The target was a tRNA-specific adenosine deaminase from Planctomycetota.

Target sequence: MSEPRPDWDTYFLTLAKEVAKRSPDPSTKHGCVIVDTDKRVVSTGYNGPVSGLPNELVPLTRPEKYDWFIHAEDNAVAFARCNLSGATAYVTGQPCAPCFRRLLQVGITRIVFGAVQSACINDNETEACKVMAKNKHVEVVCLDQ

Starting binder: GRHRILMTMAETYRAMSPAQKEFVRAMKERIKEYEGSPDERAEKVANELEAEYVPKVGDAFEDVANYVLEEIR

Backbone model:
Amino acid sequence: MSEPRPDWDTYFLTLAKEVAKRSPDPSTKHGCVIVDTDKRVVSTGYNGPVSGLPNELVPLTRPEKYDWFIHAEDNAVAFARCNLSGATAYVTGQPCAPCFRRLLQVGITRIVFGAVQSACINDNETEACKVMAKNKHVEVVCLDQ
Amino acid sequence: GRHRILMTMAETYRAMSPAQKEFVRAMKERIKEYEGSPDERAEKVANELEAEYVPKVGDAFEDVANYVLEEIR
């Protein structure tokens, strides 16, 4: 018997994990895949510095790297060439609160993230994100394997 | 199951591997040795523990370090 095909959420989260492998961050590799309602990938992003910089210019130590690196979901939004209204974002870890707000602002209606690499945000920020998602009718899913 | 809302700090900790929990404990102990803002202390300790714990926790290193930072903020 053939093995069953993965469901769409598992498939695209696995794809986001592959995207994450391109991150130059030695400690943290995150990926994001944005998918339209027809299941087409419309953008990807990994955490990394602005495109085109020589590698040797980019610091990889704390705290300096924080001033240079863009989060995976922010890059995925920035690289998109189409309207993201109604799309689903697949992120390897829980989005930080600023990135979560940006996803909502561009019209993402569904966010799926993996628990294995979830970034922690504080409980007050988590509550605010839940309130915003509820009022914007955005579904938030954590796939824990 | 499959549909969950955003994870709390407690849920995040429960989902951690044994190696990740070991790193949490090590970081919390080392942070006691420093003064300054939570961010400065966590940054210093994360830099010190990187060589030991990146092999143990892999790409989760920063996520776990950020968990500890959020706990002490």

All structures and binding outcomes here were computed, not measured.

## Mutant 1

The first change was E to D at position 62, in binder helix 4. The glutamate had formed salt bridges with target R62 and K65 and hydrogen bonds with T28 and Y66. Predicted binding was greatly improved, and this mutant became the incumbent. Aspartate kept those bonds and added side-chain hydrogen bonds to target S27 and T28, suggesting that a shorter acid fitted this polar site better.

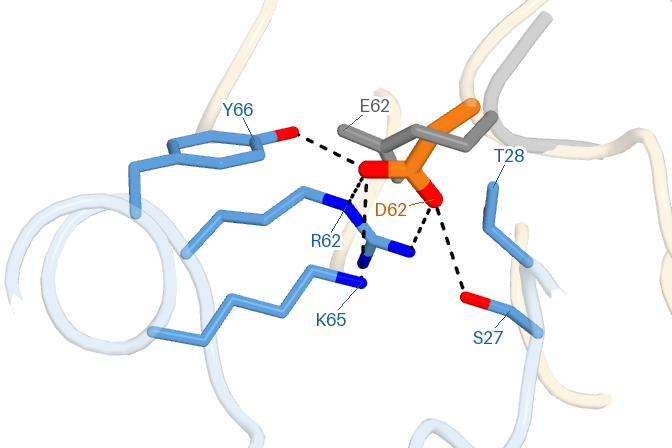
E to D at position 62 near target S27, T28, R62, K65 and Y66, with the old side chain gray, the new orange and target residues blue. Dashes in these pictures mark polar contacts in a single prediction; the text goes by what most predictions agree on, which may be fewer bonds.

## Mutant 2

E to W at position 50 was paired with N to P at position 66. The glutamate had bonded to target S27 and R62, the asparagine to the backbone of target C120. Predicted affinity decreased sharply, and no reliable pose emerged. A lost salt bridge or proline's disruption of helix 4 could have been responsible.

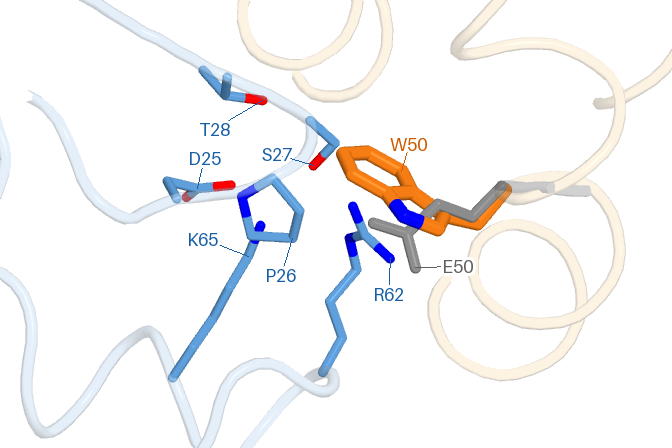
E to W at position 50, overlaid on the earlier pose near target S27 and R62.

## Mutant 3

M to I at position 9 altered a helix 1 residue lying against target C120, N122 and D123. Predicted binding was essentially unchanged, so the incumbent stayed. Isoleucine lost N122 but retained the other packing and a backbone hydrogen bond to D123, which apparently sufficed.

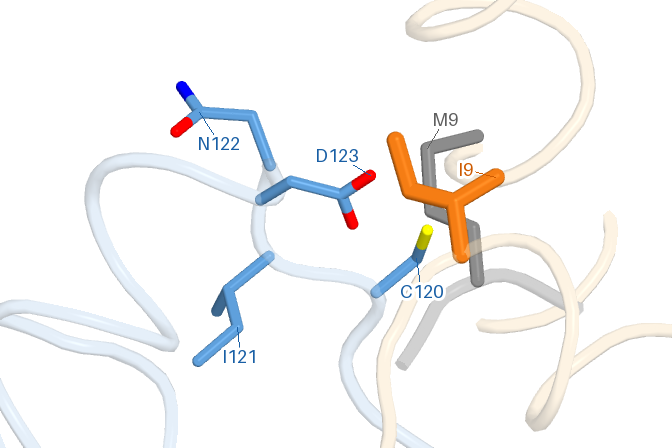
M to I at position 9, beside target C120 through D123.

## Mutant 4

D to S at position 63 replaced a helix 4 residue that hydrogen-bonded to target H30 and touched A119. The mutant came out far behind in the prediction. It could not be placed confidently; serine may have lacked the reach or charge to engage the histidine.

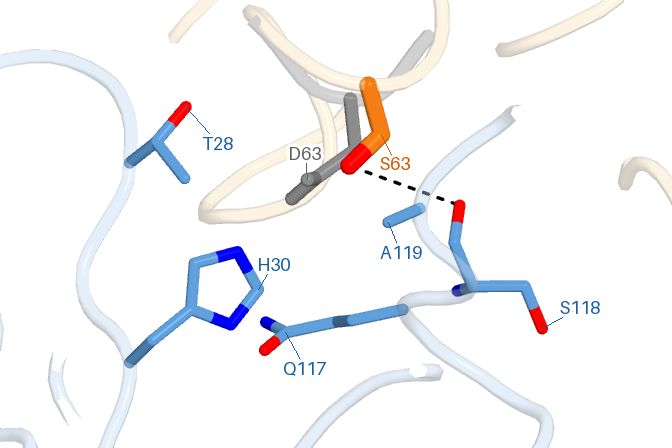
D to S at position 63, near target H30, S118 and A119.

## Mutant 5

Next came D to N at position 62, where aspartate paired with target R62 and K65. This was predicted to weaken binding greatly, and the pose was uncertain. Asparagine is similar in size but neutral, so the site probably needed the negative charge that both acids supplied.

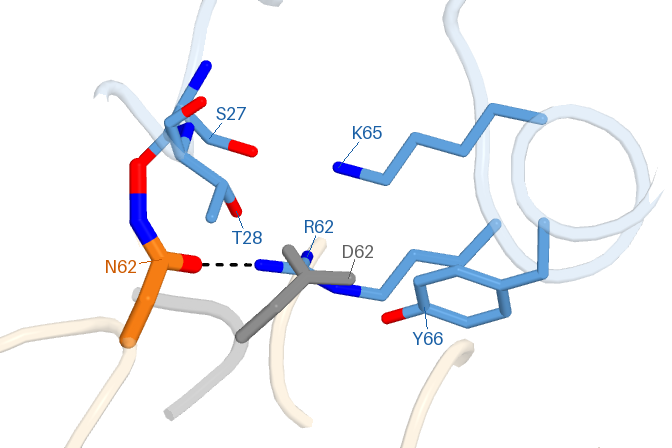
D to N at position 62, near target R62, K65 and Y66.

## Mutant 6

T to A at position 8 accompanied D to H at position 59, both in loops. The threonine had grazed target D123, T126 and K130; the aspartate had rested against target K29, their backbones hydrogen-bonded. Predicted binding was greatly reduced, with no dependable pose. Position 59's closer contact made it the likelier cause, but neither change was tested alone.

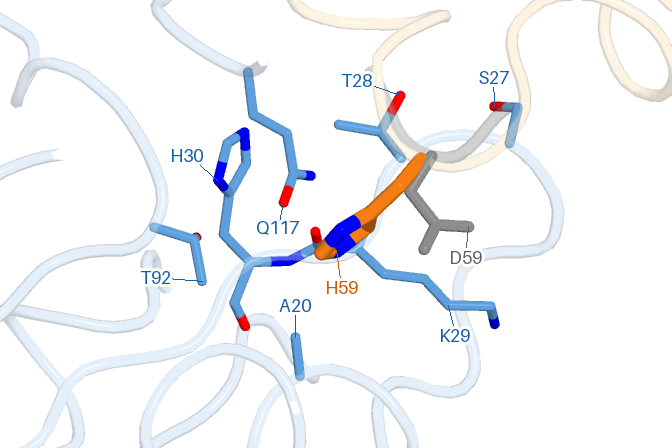
D to H at position 59, overlaid on the earlier pose near target K29 and Q117.

## Mutant 7

I to G at position 5 removed a loop side chain that leaned on target V140. Predicted affinity increased greatly, making this the new incumbent. Glycine formed a backbone-to-backbone hydrogen bond with V140, perhaps because its flexibility let the chains approach more closely.

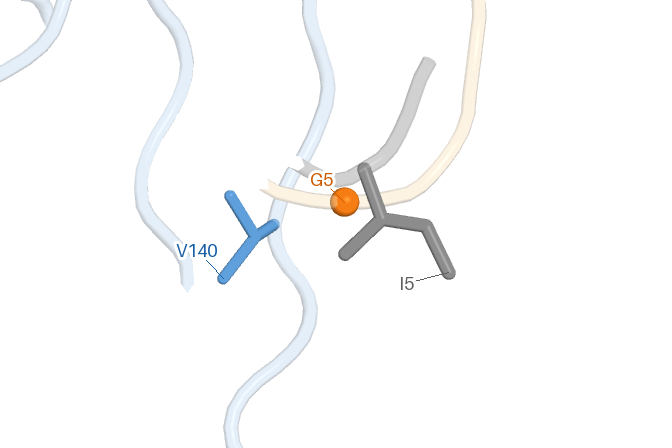
I to G at position 5, beside target V140.

## Mutant 8

G to V at position 1 altered the binder's tip, whose backbone bonded to that of target D144. Predicted affinity hardly moved, and the incumbent remained. Valine only brushed D144, and binder G5 lost its bond to target V140, while binder T12 gained contact with target C120. These shifts did not clearly explain the tie.

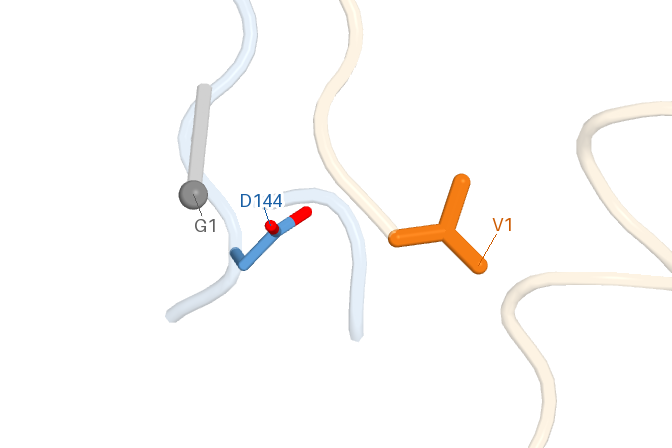
G to V at position 1 near target D144, with the old binder overlaid on the new pose.

## Mutant 9

N to V at position 47, in helix 3, came with A to P at position 60, in a loop. The asparagine had hydrogen-bonded to target R62, and the alanine had touched target Q117. The pair was predicted to diminish binding. Both new residues still touched their partners, but the hydrogen bonds vanished, as did binder E50's packing against target S27. Those losses or proline's rigidity may have mattered.

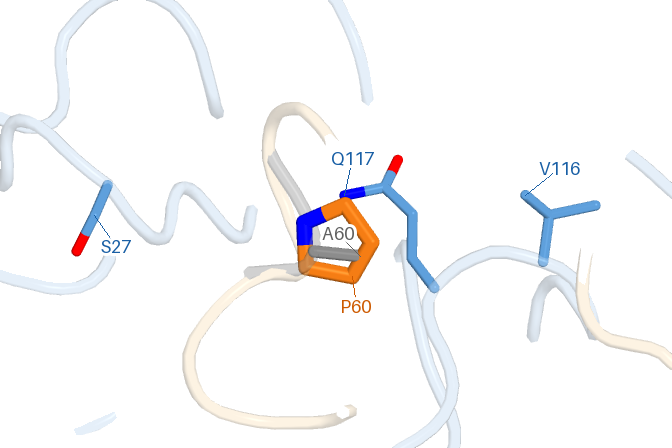
A to P at position 60, near target S27, V116 and Q117.

## Mutant 10

This mutant combined L to T at position 6 with Q to L at position 20. The loop leucine had nestled among target Q94, F100, F113, C129, K130 and V140; the helix 2 glutamine had hydrogen-bonded to the backbone of target V116. Predicted affinity decreased steeply. No trustworthy pose remained, and losing either the hydrophobic packing or the hydrogen bond could explain why.

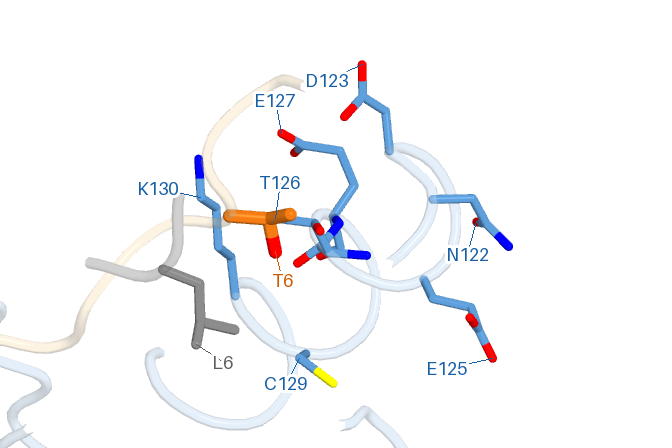
L to T at position 6, overlaid on the earlier pose near target T126, C129 and K130.

## Mutant 11

R to E at position 2 reversed a charge in the binder's strand. Arginine had paired with target D9 and touched V141 and L143, close to the like-charged R110. Predicted binding was about the same, and the change was not kept. Glutamate's backbone bonded to target D144, while binder R4 took over from binder H3 in pairing with target C142. The strand seemingly compensated by shifting.

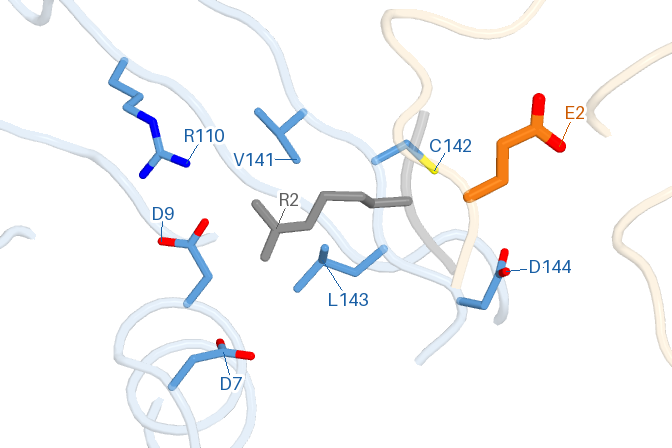
R to E at position 2, near target D9, R110 and D144.

## Mutant 12

L to D at position 6 joined D to N at position 62. The leucine had occupied the pocket at target F100 and F113, and the aspartate had bridged target R62 and K65. The prediction put this mutant far behind, without a credible pose. The asparagine had been very damaging alone, so any added cost of burying a charge at position 6 remained unproven.

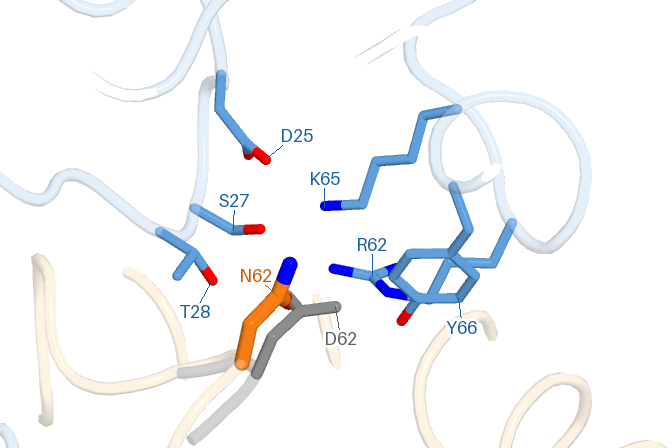
D to N at position 62, overlaid on the earlier pose near target D25, R62 and K65.

## Mutant 13

M to T at position 7 shortened a loop residue that lay against target A115 and C142, its backbone bonded to Q94. Predicted binding was reduced. Threonine added a hydrogen bond to target Q94 but gave up the packing, suggesting that nonpolar reach mattered more.

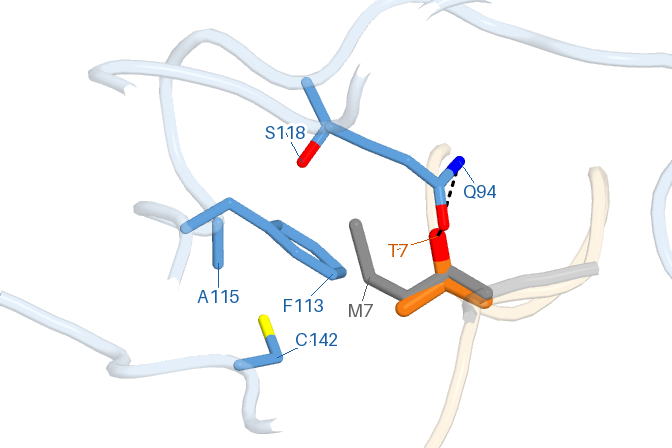
M to T at position 7, near target Q94, A115 and C142.

## Mutant 14

T to I at position 12, in helix 1, came with E to Y at position 43, in helix 3. The threonine had skimmed target Q94 and S118; the glutamate had contacted target R62 and P63. Together the changes were predicted to strengthen binding, and both entered the incumbent. Tyrosine additionally reached target Y66, while isoleucine lightly touched target Q94, A119, C120 and I121. Extra hydrophobic contact from either could have helped.

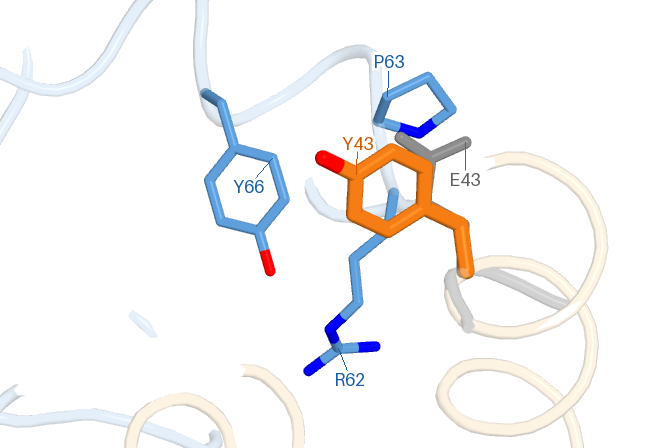
E to Y at position 43, near target R62, P63 and Y66.

## Mutant 15

R to I at position 4 replaced a strand residue salt-bridged to target E139. Predicted affinity stayed roughly level, leaving the incumbent in place. Isoleucine made only glancing contact with target V140 and V141, so the bridge appeared dispensable.

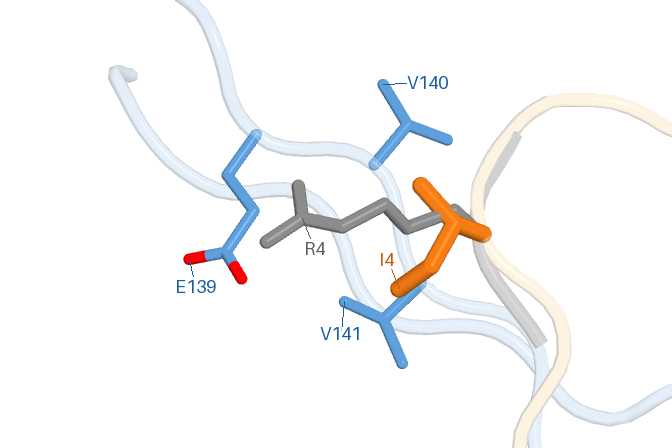
R to I at position 4, near target E139, V140 and V141.

## Mutant 16

H to V at position 3 altered a strand residue that hydrogen-bonded to target D144 and paired backbones with C142. Predicted binding was effectively unchanged, and the incumbent stood. Valine kept only the backbone pairing, probably the more important interaction.

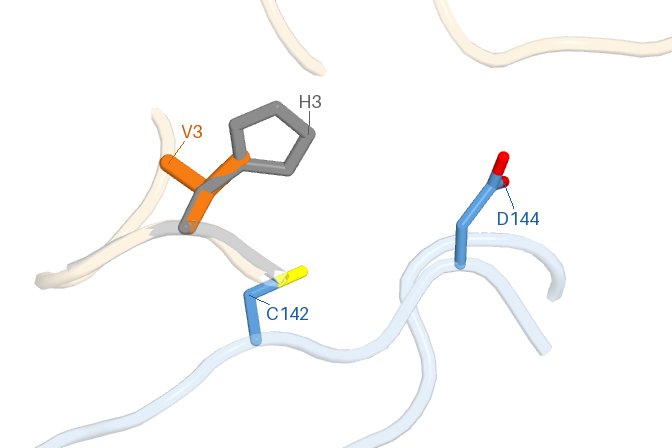
H to V at position 3, beside target C142 and D144.

## What the target favored

The best design came out far ahead of the start in the prediction. It carried I to G at position 5, T to I at position 12, E to Y at position 43 and E to D at position 62.

Its sequence: GRHRGLMTMAEIYRAMSPAQKEFVRAMKERIKEYEGSPDERAYKVANELEAEYVPKVGDAFDDVANYVLEEIR

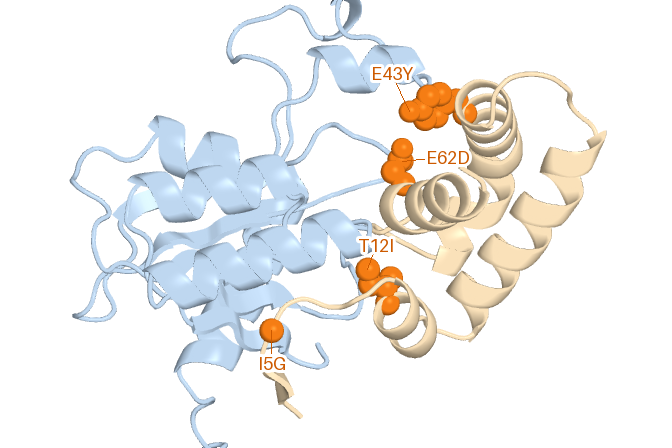
The whole final complex, with the target pale blue, the binder pale orange and side chains differing from the start as orange spheres.

The predictions favored a short acid at binder position 62, facing target R62 and K65, and aspartate at 63, facing target H30. They preferred glycine at binder position 5 and a long nonpolar side chain at 7, while positions 1 to 4 and 9 tolerated the changes tried.

Evidence from paired changes was less certain. In the binder, it supported aromatic Y43 together with hydrophobic I12, and retaining pocket-filling L6 and polar Q20, N47, E50 and D59. Prolines at 60 and 66 appeared only in pairs predicted to weaken binding. The changes the predictions most clearly argued against were neutral replacements for binder D62 or D63 and a small polar residue at position 7.